# An antibody Fv against tRNA-(Ms[2]io[6]A)-hydroxylase

An acidic protein surface poses a chemical problem: its carboxylates are well solvated, and a binder that covers them must compensate for the water it displaces. This site on tRNA-(Ms[2]io[6]A)-hydroxylase mixed glutamates and aspartates with hydrophobic side chains, across helices and neighbouring loops.

Target sequence: MFELKYHTPFEWTEVVLDDFDTFLQDHAAAEKKASGMAMSMLSHYPDKRKLVTAMADLALEEMIHFKEVLKILISRDVNLGDDKKDPYIKQIRALFRHGRDGFLMDRLLVGGVIEARGHERFSLVAQALPEGKEKEFYIAIAESEEKHKNLFVELAYEYFDKEEVDIRLEELLIAEAKICESIPFTAALH

Starting Fv: VH: EVKLVESGGGLVQPGGSLRLSCATSGFTKSKPRMAWVRQPPGKALEWLAFIYSGGKTPTTDYSASVKGRFTISRDNSQSILYLQMNTLRAEDSATYYCARLVGFINYDDYWGQGTLVTVSA VL: QVLMTQTPLSLPVSLGDQASISCRSSQSLEDINGNNYLEWYLQKPGQSPKLLIYKASNRYSGVPDRFSGSGSGTDFTLKISRVEAEDLGVYYCFQQFLHPRTFGGGTKLEIK

Co-folded model of the target and the binder:
């Protein structure tokens, strides 16, 4: 278990709810990309059985979430839309170390940190929404993100020294906080 | 210069319906979050509803006293906010204000002058 | 629904007095970053309400510095350091954090 070092202000939810259709499109894109990341990881490390099994389960779960967001978009008569660049993801990925082992550890730990940010931001959206099915959905998604962040850190401990993992996680948390704080508020998860 | 002008108030019998309108103009940013607030004569302010700008089904919320009877809506192309009031009761008699309340990031506070609704047999 | 309780209901003063109005919320209005989403409004006779204070302690544009807001969580206070005739009217607190939004019952500031 770890904690983020930058707390998203509740004010961010005003930007989100002022353009909720765009936020839903971005959320759907994020779930689709998360499923793709899980498939990429299992393809690159086929010899790591625990990782392969966990990523296969995760990819399926992320696609289920994608379909649920897609249902919400369709009910609002909104198209899925084009994928957009995510400057948060771009900057966090720039932190990846080179080399097979450094890269794998960083992919796992960044995965966990991104899920933790998702948990925080989905929780804020749930709080800001009025009572209804959309609020209930975001409560459920926030709980799912909590489980996902723990999965990634546990996988890192499976394959790497615990003290080394903890040191690198701290470095990534400090860097993520600076990155997240630097990005202007938009109707997007990041 | 921002202006909010309510219309559609009047005398109505219990069980009747009215539709209030709020014409908005002068906002520099499009499509702000908007609210309806009422005040019975000599009584406290009561927040009724708000609506976000968002798309085809903007997020809305209602006070318990009007939920299920009143509907807030907007036409962003005409810059008009609406309040559809159904199943009116004597206790709904009030001055009705449309408002742009201060947000978390935007610190604008604008109120109309109000429109009077009287529900009486 | 969040209950907002204002005290006193009526506050008679002499001009030049200090005035203090309390607002208590049944639930916390504070976010994780310490912001408190409580507002104070003044409604003068025959007029629409006007914002005085937002986020518990920030004066709205054009509001004199004799008005100050304080408090956090569930307990909030509006103070007027030297009451003037134009300050007379009904004061409302309003929470804009929880669903649905709710006003307090009002405090009438009036001359003794």
């Amino acid at each position: 278990m770890f904690e983020l070092k930058y707390h998203t202000p509740f004010e961010w939810t005003e930007v989100v709810l002022d353009d909720f259709d765009t936020f839903l499109q971005d959320h759907a894109a994020a779930e689709k990309k998360a499923s793709g990341m899980a498939m990429s990881m299992l393809s690159h490390y086929p010899d790591k059985r625990k990782l392969v099994t966990a990523m296969a389960d995760l990819a399926l779960e992320e696609m289920i979430h994608f379909k649920e967001v897609l249902k919400i978009l369709i009910s609002r008569d909104v198209n899925l839309g084009d994928d957009k660049k995510d400057p948060y993801i771009k900057q966090i990925r720039a932190l990846f170390r080179h080399g097979r082992d450094g890269f794998l550890m960083d992919r796992l730990l960044v995965g966990g940190v991104i899920e933790a940010r998702g948990h925080e931001r989905f929780s804020l959206v749930a709080q800001a929404l009025p009572e209804g099915k959309e609020k209930e959905f975001y409560i459920a998604i926030a709980e799912s993100e909590e489980k996902h962040k723990n999965l990634f850190v546990e996988l890192a401990y499976e394959y790497f020294d615990k003290e080394e993992v903890d040191i690198r996680l701290e470095e990534l948390l400090i860097a993520e906080a600076k990155i997240c704080e630097s990005i202007p508020f938009t109707a997007a998860l990041h | 210069e921002v202006k909010l002008v309510e219309s559609g108030g009047g005398l109505v019998q219990p069980g009747g319906s009215l539709r209030l309108s709020c014409a908005t103009s002068g906002f520099t940013k499009s499509k702000p979050r908007m609210a309806w607030v009422r005040q019975p004569p000599g009584k406290a302010l009561e927040w009724l509803a708000f609506i976000y700008s968002g798309g085809k089904t903007p997020t809305t919320d209602y006070s318990a006293s009007v939920k299920g009877r009143f509907t807030i809506s907007r036409d962003n192309s005409q810059s008009i906010l609406y309040l559809q009031m159904n199943t009116l009761r004597a206790e709904d008699s009030a001055t009705y204000y449309c408002a742009r309340l201060v947000g978390f990031i935007n610190y604008d506070d604008y109120w109309g002058q109000g429109t009077l609704v009287t529900v009486s047999a | 629904q969040v209950l907002m309780t204002q005290t006193p209901l009526s506050l008679p003063v002499s001009l030049g007095d200090q005035a203090s109005i309390s607002c208590r919320s049944s639930q916390s209005l504070e976010d994780i970053n310490g912001n408190n989403y409580l507002e104070w409004y003044l409604q003068k006779p025959g007029q629409s309400p006007k914002l005085l204070i937002y986020k518990a302690s920030n004066r709205y544009s054009g509001v004199p510095d004799r008005f100050s807001g304080s408090g956090s969580g569930t307990d909030f206070t509006l103070k007027i350091s030297r009451v003037e005739a134009e300050d007379l009217g009904v004061y409302y607190c309003f929470q804009q954090f929880l669903h649905p939004r709710t006003f307090g019952g009002g405090t009438k500031l009036e001359i003794k």

Every structure and binding outcome described here came from computation rather than experiment. Numbering is sequential along each chain and follows no antibody scheme. Binder residues carry the prefix VH or VL, and unprefixed residues belong to the target. Each candidate was made from the best design so far, the incumbent, and compared with it.

## CDR-L1 and CDR-H3 at the N-terminal segment

Swapping in VL N33G left the Fv a stronger predicted binder. The CDR-L1 asparagine had rested against H7 and hydrogen-bonded to its backbone, whereas glycine only grazed it. In CDR-H3, VH I105 moved from E11 and F185 to E14, V15 and D18, and VH F104 left F10. Since the changed residue itself lost contact, the benefit may have come from letting the loops settle differently. This candidate became the incumbent.

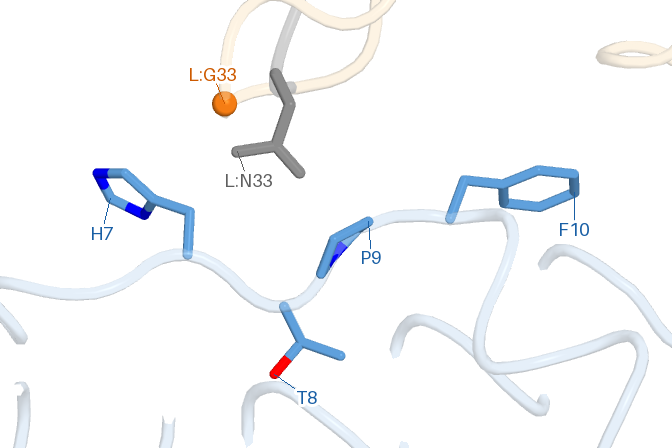
VL N33G beside target H7, T8, P9 and F10, with the old side chain gray, the new residue orange and target residues blue. Only one of the repeated predictions is pictured each time, with dashes for its possible hydrogen bonds; a bond that most other predictions lack is treated as absent in the text.

Per the model, VH I105T/VL D31E probably impaired recognition of the target. Threonine hydrogen-bonded to E14 and lay against E11 and E14, but gave up the isoleucine's contacts with V15 and D18. The longer VL E31 still touched F10 but lacked the aspartate's hydrogen bond to its backbone, and VL Y37 traded its bonds to the backbone of F10 and E11 for one to the E11 side chain. Losing that hold on the main chain may have been costly, although the two changes could not be separated. Neither was kept.

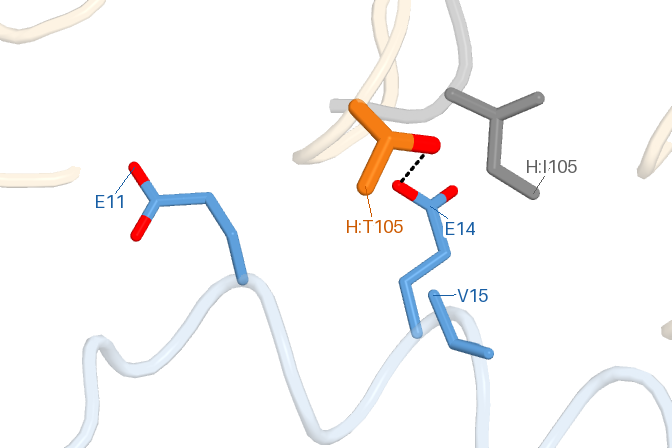
VH I105T near target E11, E14 and V15, with the old binder laid onto the new pose.

## CDR-H2 and CDR-L1 on the flanks

The VH S53G candidate was expected to bind more strongly than the incumbent. The CDR-H2 serine had hydrogen-bonded to the backbone of D18, whereas glycine engaged D18 through its own backbone. Removing the side chain plausibly let the loop present its main chain more comfortably to this aspartate. The change was carried forward.

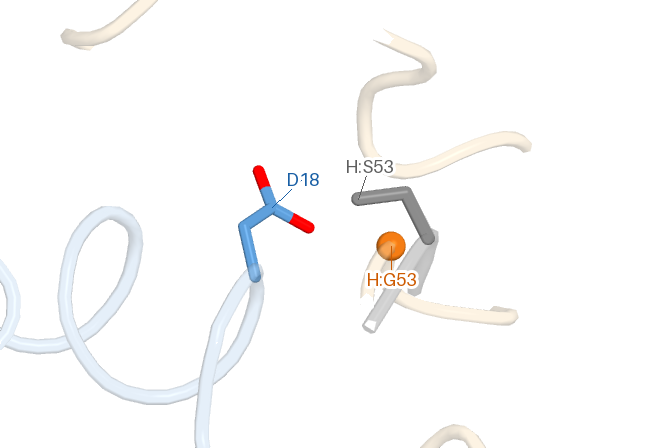
VH S53G beside target D18.

Introducing VL I32L left the predicted affinity essentially unchanged. Both isomers lay against H7, and no other contact shifted, suggesting that this position was indifferent to where the side chain branched. The incumbent kept its isoleucine.

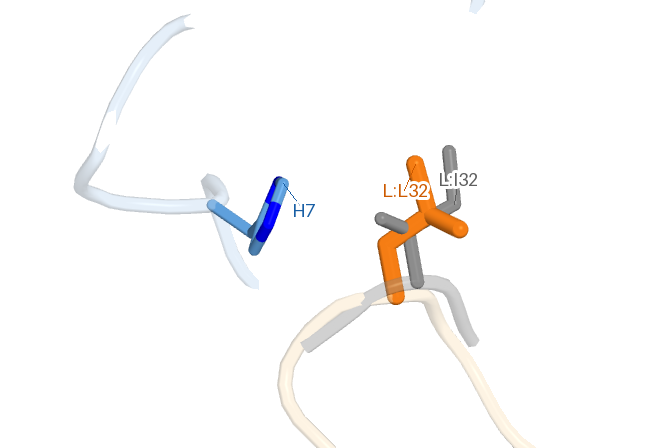
VL I32L beside target H7.

For VH G54S, the prediction in short was little change in binding. The glycine had shared a main-chain hydrogen bond with D18, which serine merely brushed. Elsewhere, VH R100 gained a salt bridge to E14, while VH F104 drew away from V15 and F185. Gains and losses may have cancelled, and the incumbent stood.

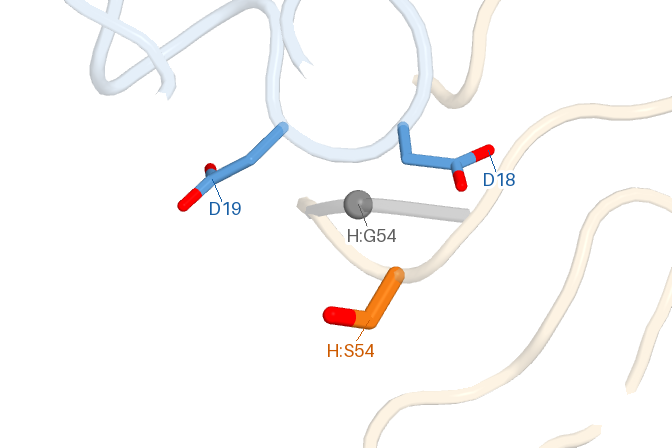
VH G54S near target D18 and D19.

## The light chain over F10 and E11

Swapping in VL D31L/VL R101P produced a far weaker predicted binder. Leucine spread over P9, F10 and L124 but could not reproduce the aspartate's hydrogen bond to the F10 backbone. In CDR-L3, the arginine had only skimmed F10, and proline made no lasting contact. Across the interface, VH Y52 and VH G53 lost their contacts with D18. Either the missing polar anchor or a loop distorted by proline could have been responsible, and both changes were discarded.

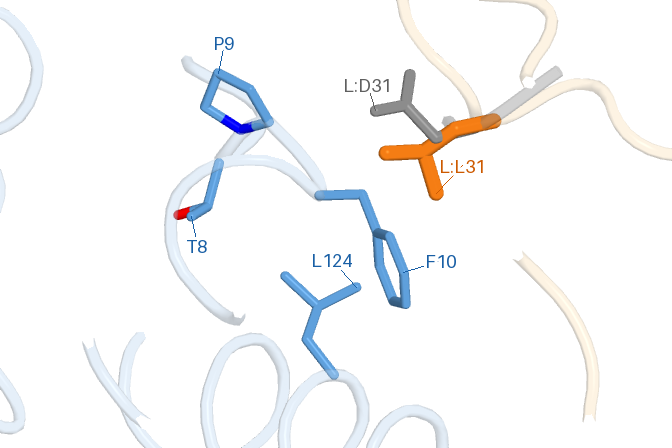
VL D31L among target T8, P9, F10 and L124.

According to the model, VL Y37V/VL K55H probably impaired recognition severely. The CDR-L1 tyrosine had covered F10 and E11 and hydrogen-bonded to their backbone, while the CDR-L2 lysine had formed a salt bridge with E11. The candidate could not be placed reliably on the target, so its contacts were unknown. Valine lacks tyrosine's reach and hydroxyl, and histidine is shorter than lysine and mostly neutral, so both interactions were plausibly lost. The incumbent was retained.

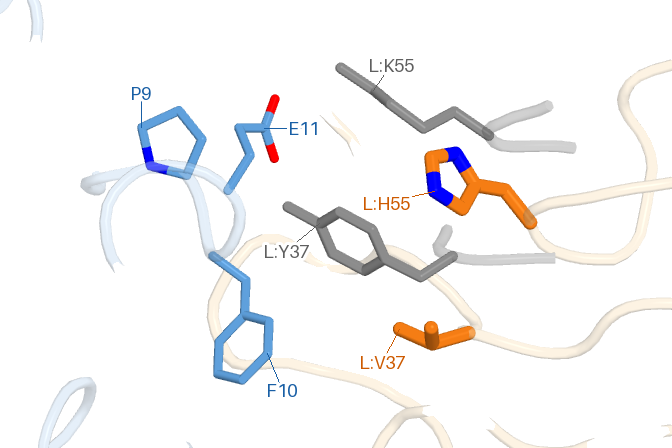
VL Y37V/VL K55H near target P9, F10 and E11.

The VH P32F/VL Y37F candidate was predicted to bind much more weakly than the incumbent. The CDR-H1 proline had scarcely reached D18, and its replacement found no steady partner. VL F37 still covered F10 and E11 but, without a hydroxyl, could not bond to their backbone. VL D31 now sat near the like charge of E11, and CDR-H3 lost packing against V15, D18 and F185. The result suggested that the ring alone was insufficient, although the VH change may have contributed. Neither change was adopted.

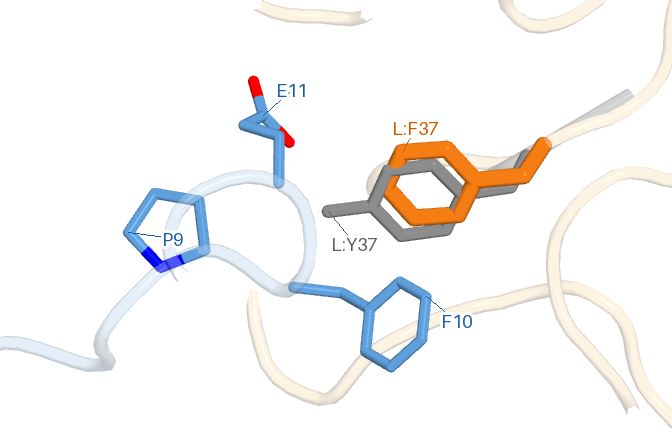
VL Y37F against target P9, F10 and E11.

## Along the helix from F10 to D18

Introducing VH G103H left the computed affinity about where it was. The CDR-H3 glycine had hardly met E14, whereas histidine lay against E14 and D18, hydrogen-bonding to the backbone of the former and the side chain of the latter. VH R33 also gained a salt bridge to E14, but VH I105 lost contact with E14 and D18. Histidine may simply have taken over surface that a neighbour already covered, and it was not kept.

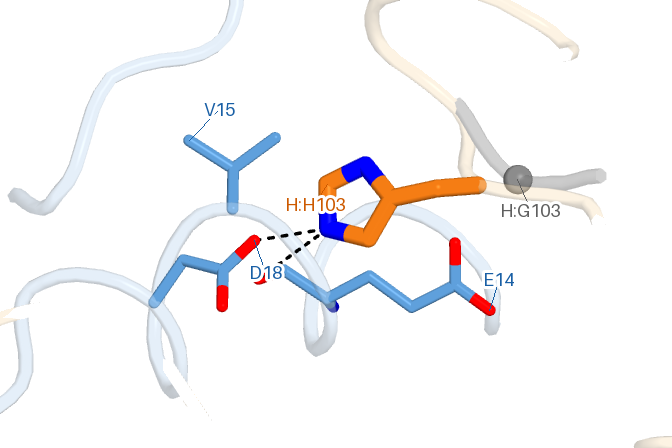
VH G103H beside target E14, V15 and D18.

The forecast for VH G103D was brief: likely no change in binding. Like glycine, aspartate made only glancing contact with E14, which may explain why the added negative charge was tolerated. VH R33 and VH Y52 picked up interactions with E14, while VH F104 lost its backbone bond to E14 and its packing against V15 and F185. The incumbent remained in place.

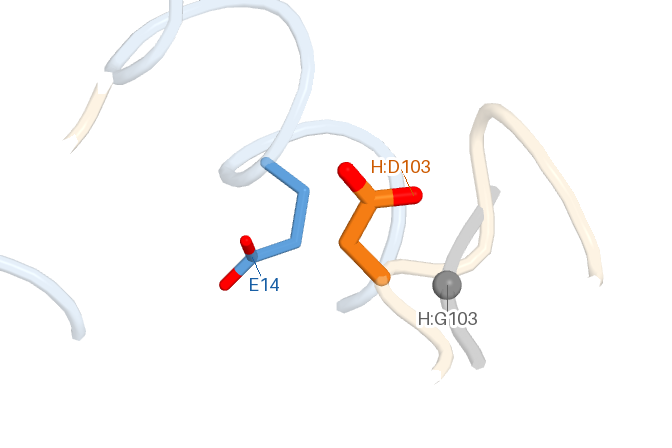
VH G103D beside target E14.

Swapping in VL Y37H left the Fv a far weaker binder in the model. Histidine only brushed F10, surrendering the tyrosine's packing against F10 and E11 and its bonds to their backbone. New contacts elsewhere, including the salt bridge from VH R33 to E14, evidently did not compensate. This single change isolated the position and implied that it needed the reach of tyrosine, whose ring could cover side chains while its hydroxyl met the main chain. The tyrosine stayed.

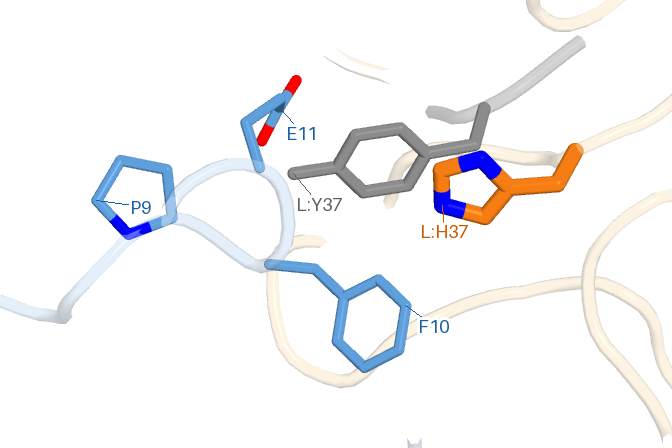
VL Y37H near target P9, F10 and E11.

Per the model, VH P32H/VH I105K probably left recognition intact. Histidine, like proline, stayed at the fringe of D18. Lysine gave up the isoleucine's contacts with E14, V15 and D18 and found no stable partner despite the nearby acids, while VH K31 gained a salt bridge to D19. That bridge may have offset the loss, or the isoleucine may have contributed little. The pair was not carried forward.

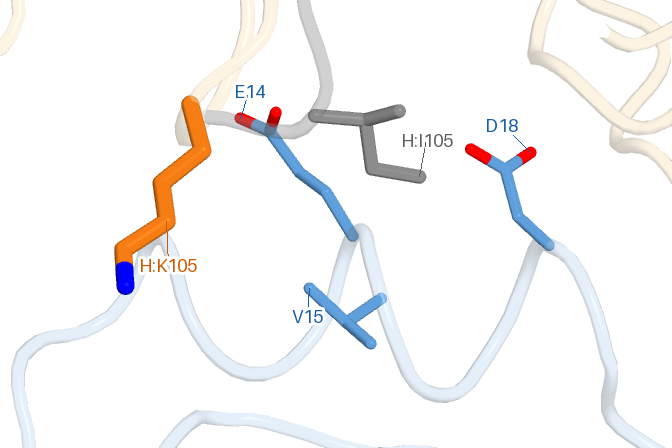
VH I105K near target E14, V15 and D18.

The VH F104G/VL I32N candidate was expected to show stronger binding than the incumbent. The phenylalanine had contacted E11, V15 and F185 and bonded to E14 through its backbone, whereas glycine only skirted the helix. VH I105 shifted from E14 and D18 onto F185, and VH R33 formed a salt bridge with E14. VL N32 lay against H7 as isoleucine had. Removing the ring may have let neighbouring residues fit better, though this comparison could not divide the credit. The candidate became the incumbent.

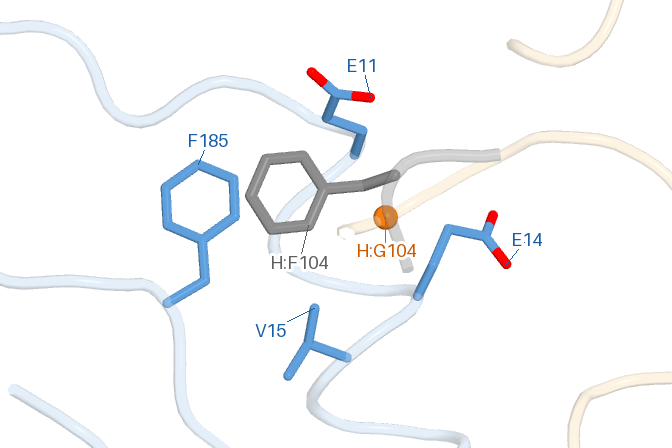
VH F104G among target E11, E14, V15 and F185.

## The heavy chain around E14

Introducing VH R33I/VH Y52F decreased the predicted affinity. In CDR-H1, isoleucine kept the backbone bond to D18 and settled against L17 and D18, but forfeited the arginine's salt bridge to E14. In CDR-H2, phenylalanine retained L17 while exchanging D18 for L129 and P130. VH G53 and VH G54 lost their bonds to D18, and VH K56 lost its bond to the D77 backbone. These polar losses apparently outweighed the gains, which included a salt bridge from VH K29 to D18. Neither change could be blamed alone, and both were dropped.

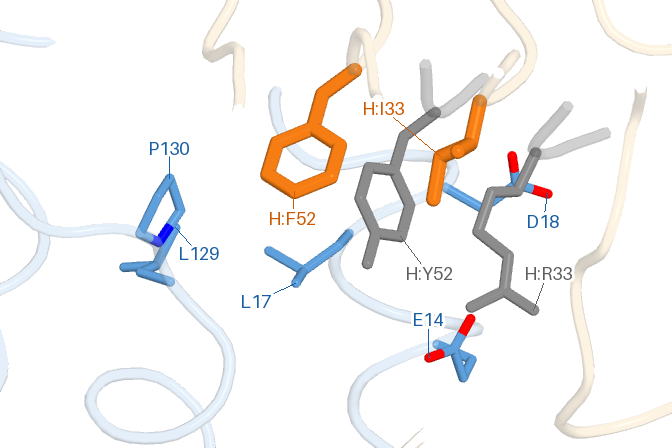
VH R33I/VH Y52F among target E14, L17, D18, L129 and P130.

For VH G104L, the prediction came down to likely worse binding. Leucine pressed against F10, E11 and E14 and restored a backbone bond to E14, where glycine had made little contact. However, VH R33 lost its backbone bond to D18, and VH Y107 lost its hydrogen bond to E11. Together with the earlier removal of phenylalanine, this suggested that bulk here gained local contact at the expense of the wider fit. Glycine was retained.

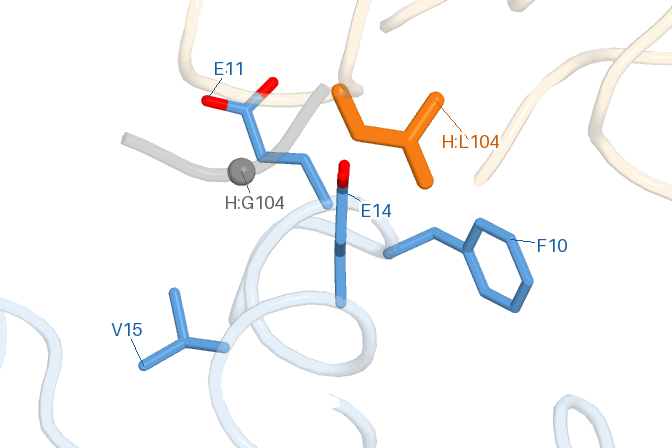
VH G104L near target F10, E11, E14 and V15.

## The interface as a whole

The best design overall carried VH S53G/VH F104G/VL I32N/VL N33G. It was predicted to bind far better than the starting Fv, and its interface was modelled with confidence.

Final Fv: VH: EVKLVESGGGLVQPGGSLRLSCATSGFTKSKPRMAWVRQPPGKALEWLAFIYGGGKTPTTDYSASVKGRFTISRDNSQSILYLQMNTLRAEDSATYYCARLVGGINYDDYWGQGTLVTVSA VL: QVLMTQTPLSLPVSLGDQASISCRSSQSLEDNGGNNYLEWYLQKPGQSPKLLIYKASNRYSGVPDRFSGSGSGTDFTLKISRVEAEDLGVYYCFQQFLHPRTFGGGTKLEIK

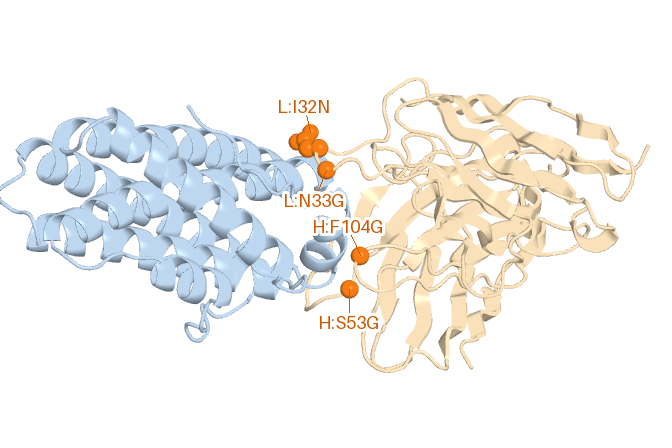
The whole final complex, with the target pale blue, the binder pale orange and the side chains that differ from the start shown as orange spheres.

On the light chain, the predictions most clearly favored tyrosine at VL 37, covering F10 and E11 and bonding to their backbone. Around it, VL D31 bonded to the F10 backbone, VL K55 paired with E11 and VL F97 lay against F10. The case for these three was less direct, since the aspartate and lysine were changed only in pairs and the phenylalanine was never varied.

On the heavy chain, the favored design met acids with positive side chains, VH R33 at E14 and VH K56 at D77, and held D18 through the backbone of VH R33, VH G53 and VH G54. VH Y52 covered L17 and D18. VH I105 covered V15 and F185, although a hydrophobic residue there did not appear indispensable. VH 54, VH 103 and VL 32 tolerated the alternatives tried.

The predictions also favored glycine at VH 53, VH 104 and VL 33, perhaps because it let the loops fit closely around the target. They argued against replacing VL Y37, placing a bulky hydrophobic side chain at VH 104, or trading salt bridges and main-chain hydrogen bonds for extra nonpolar contact.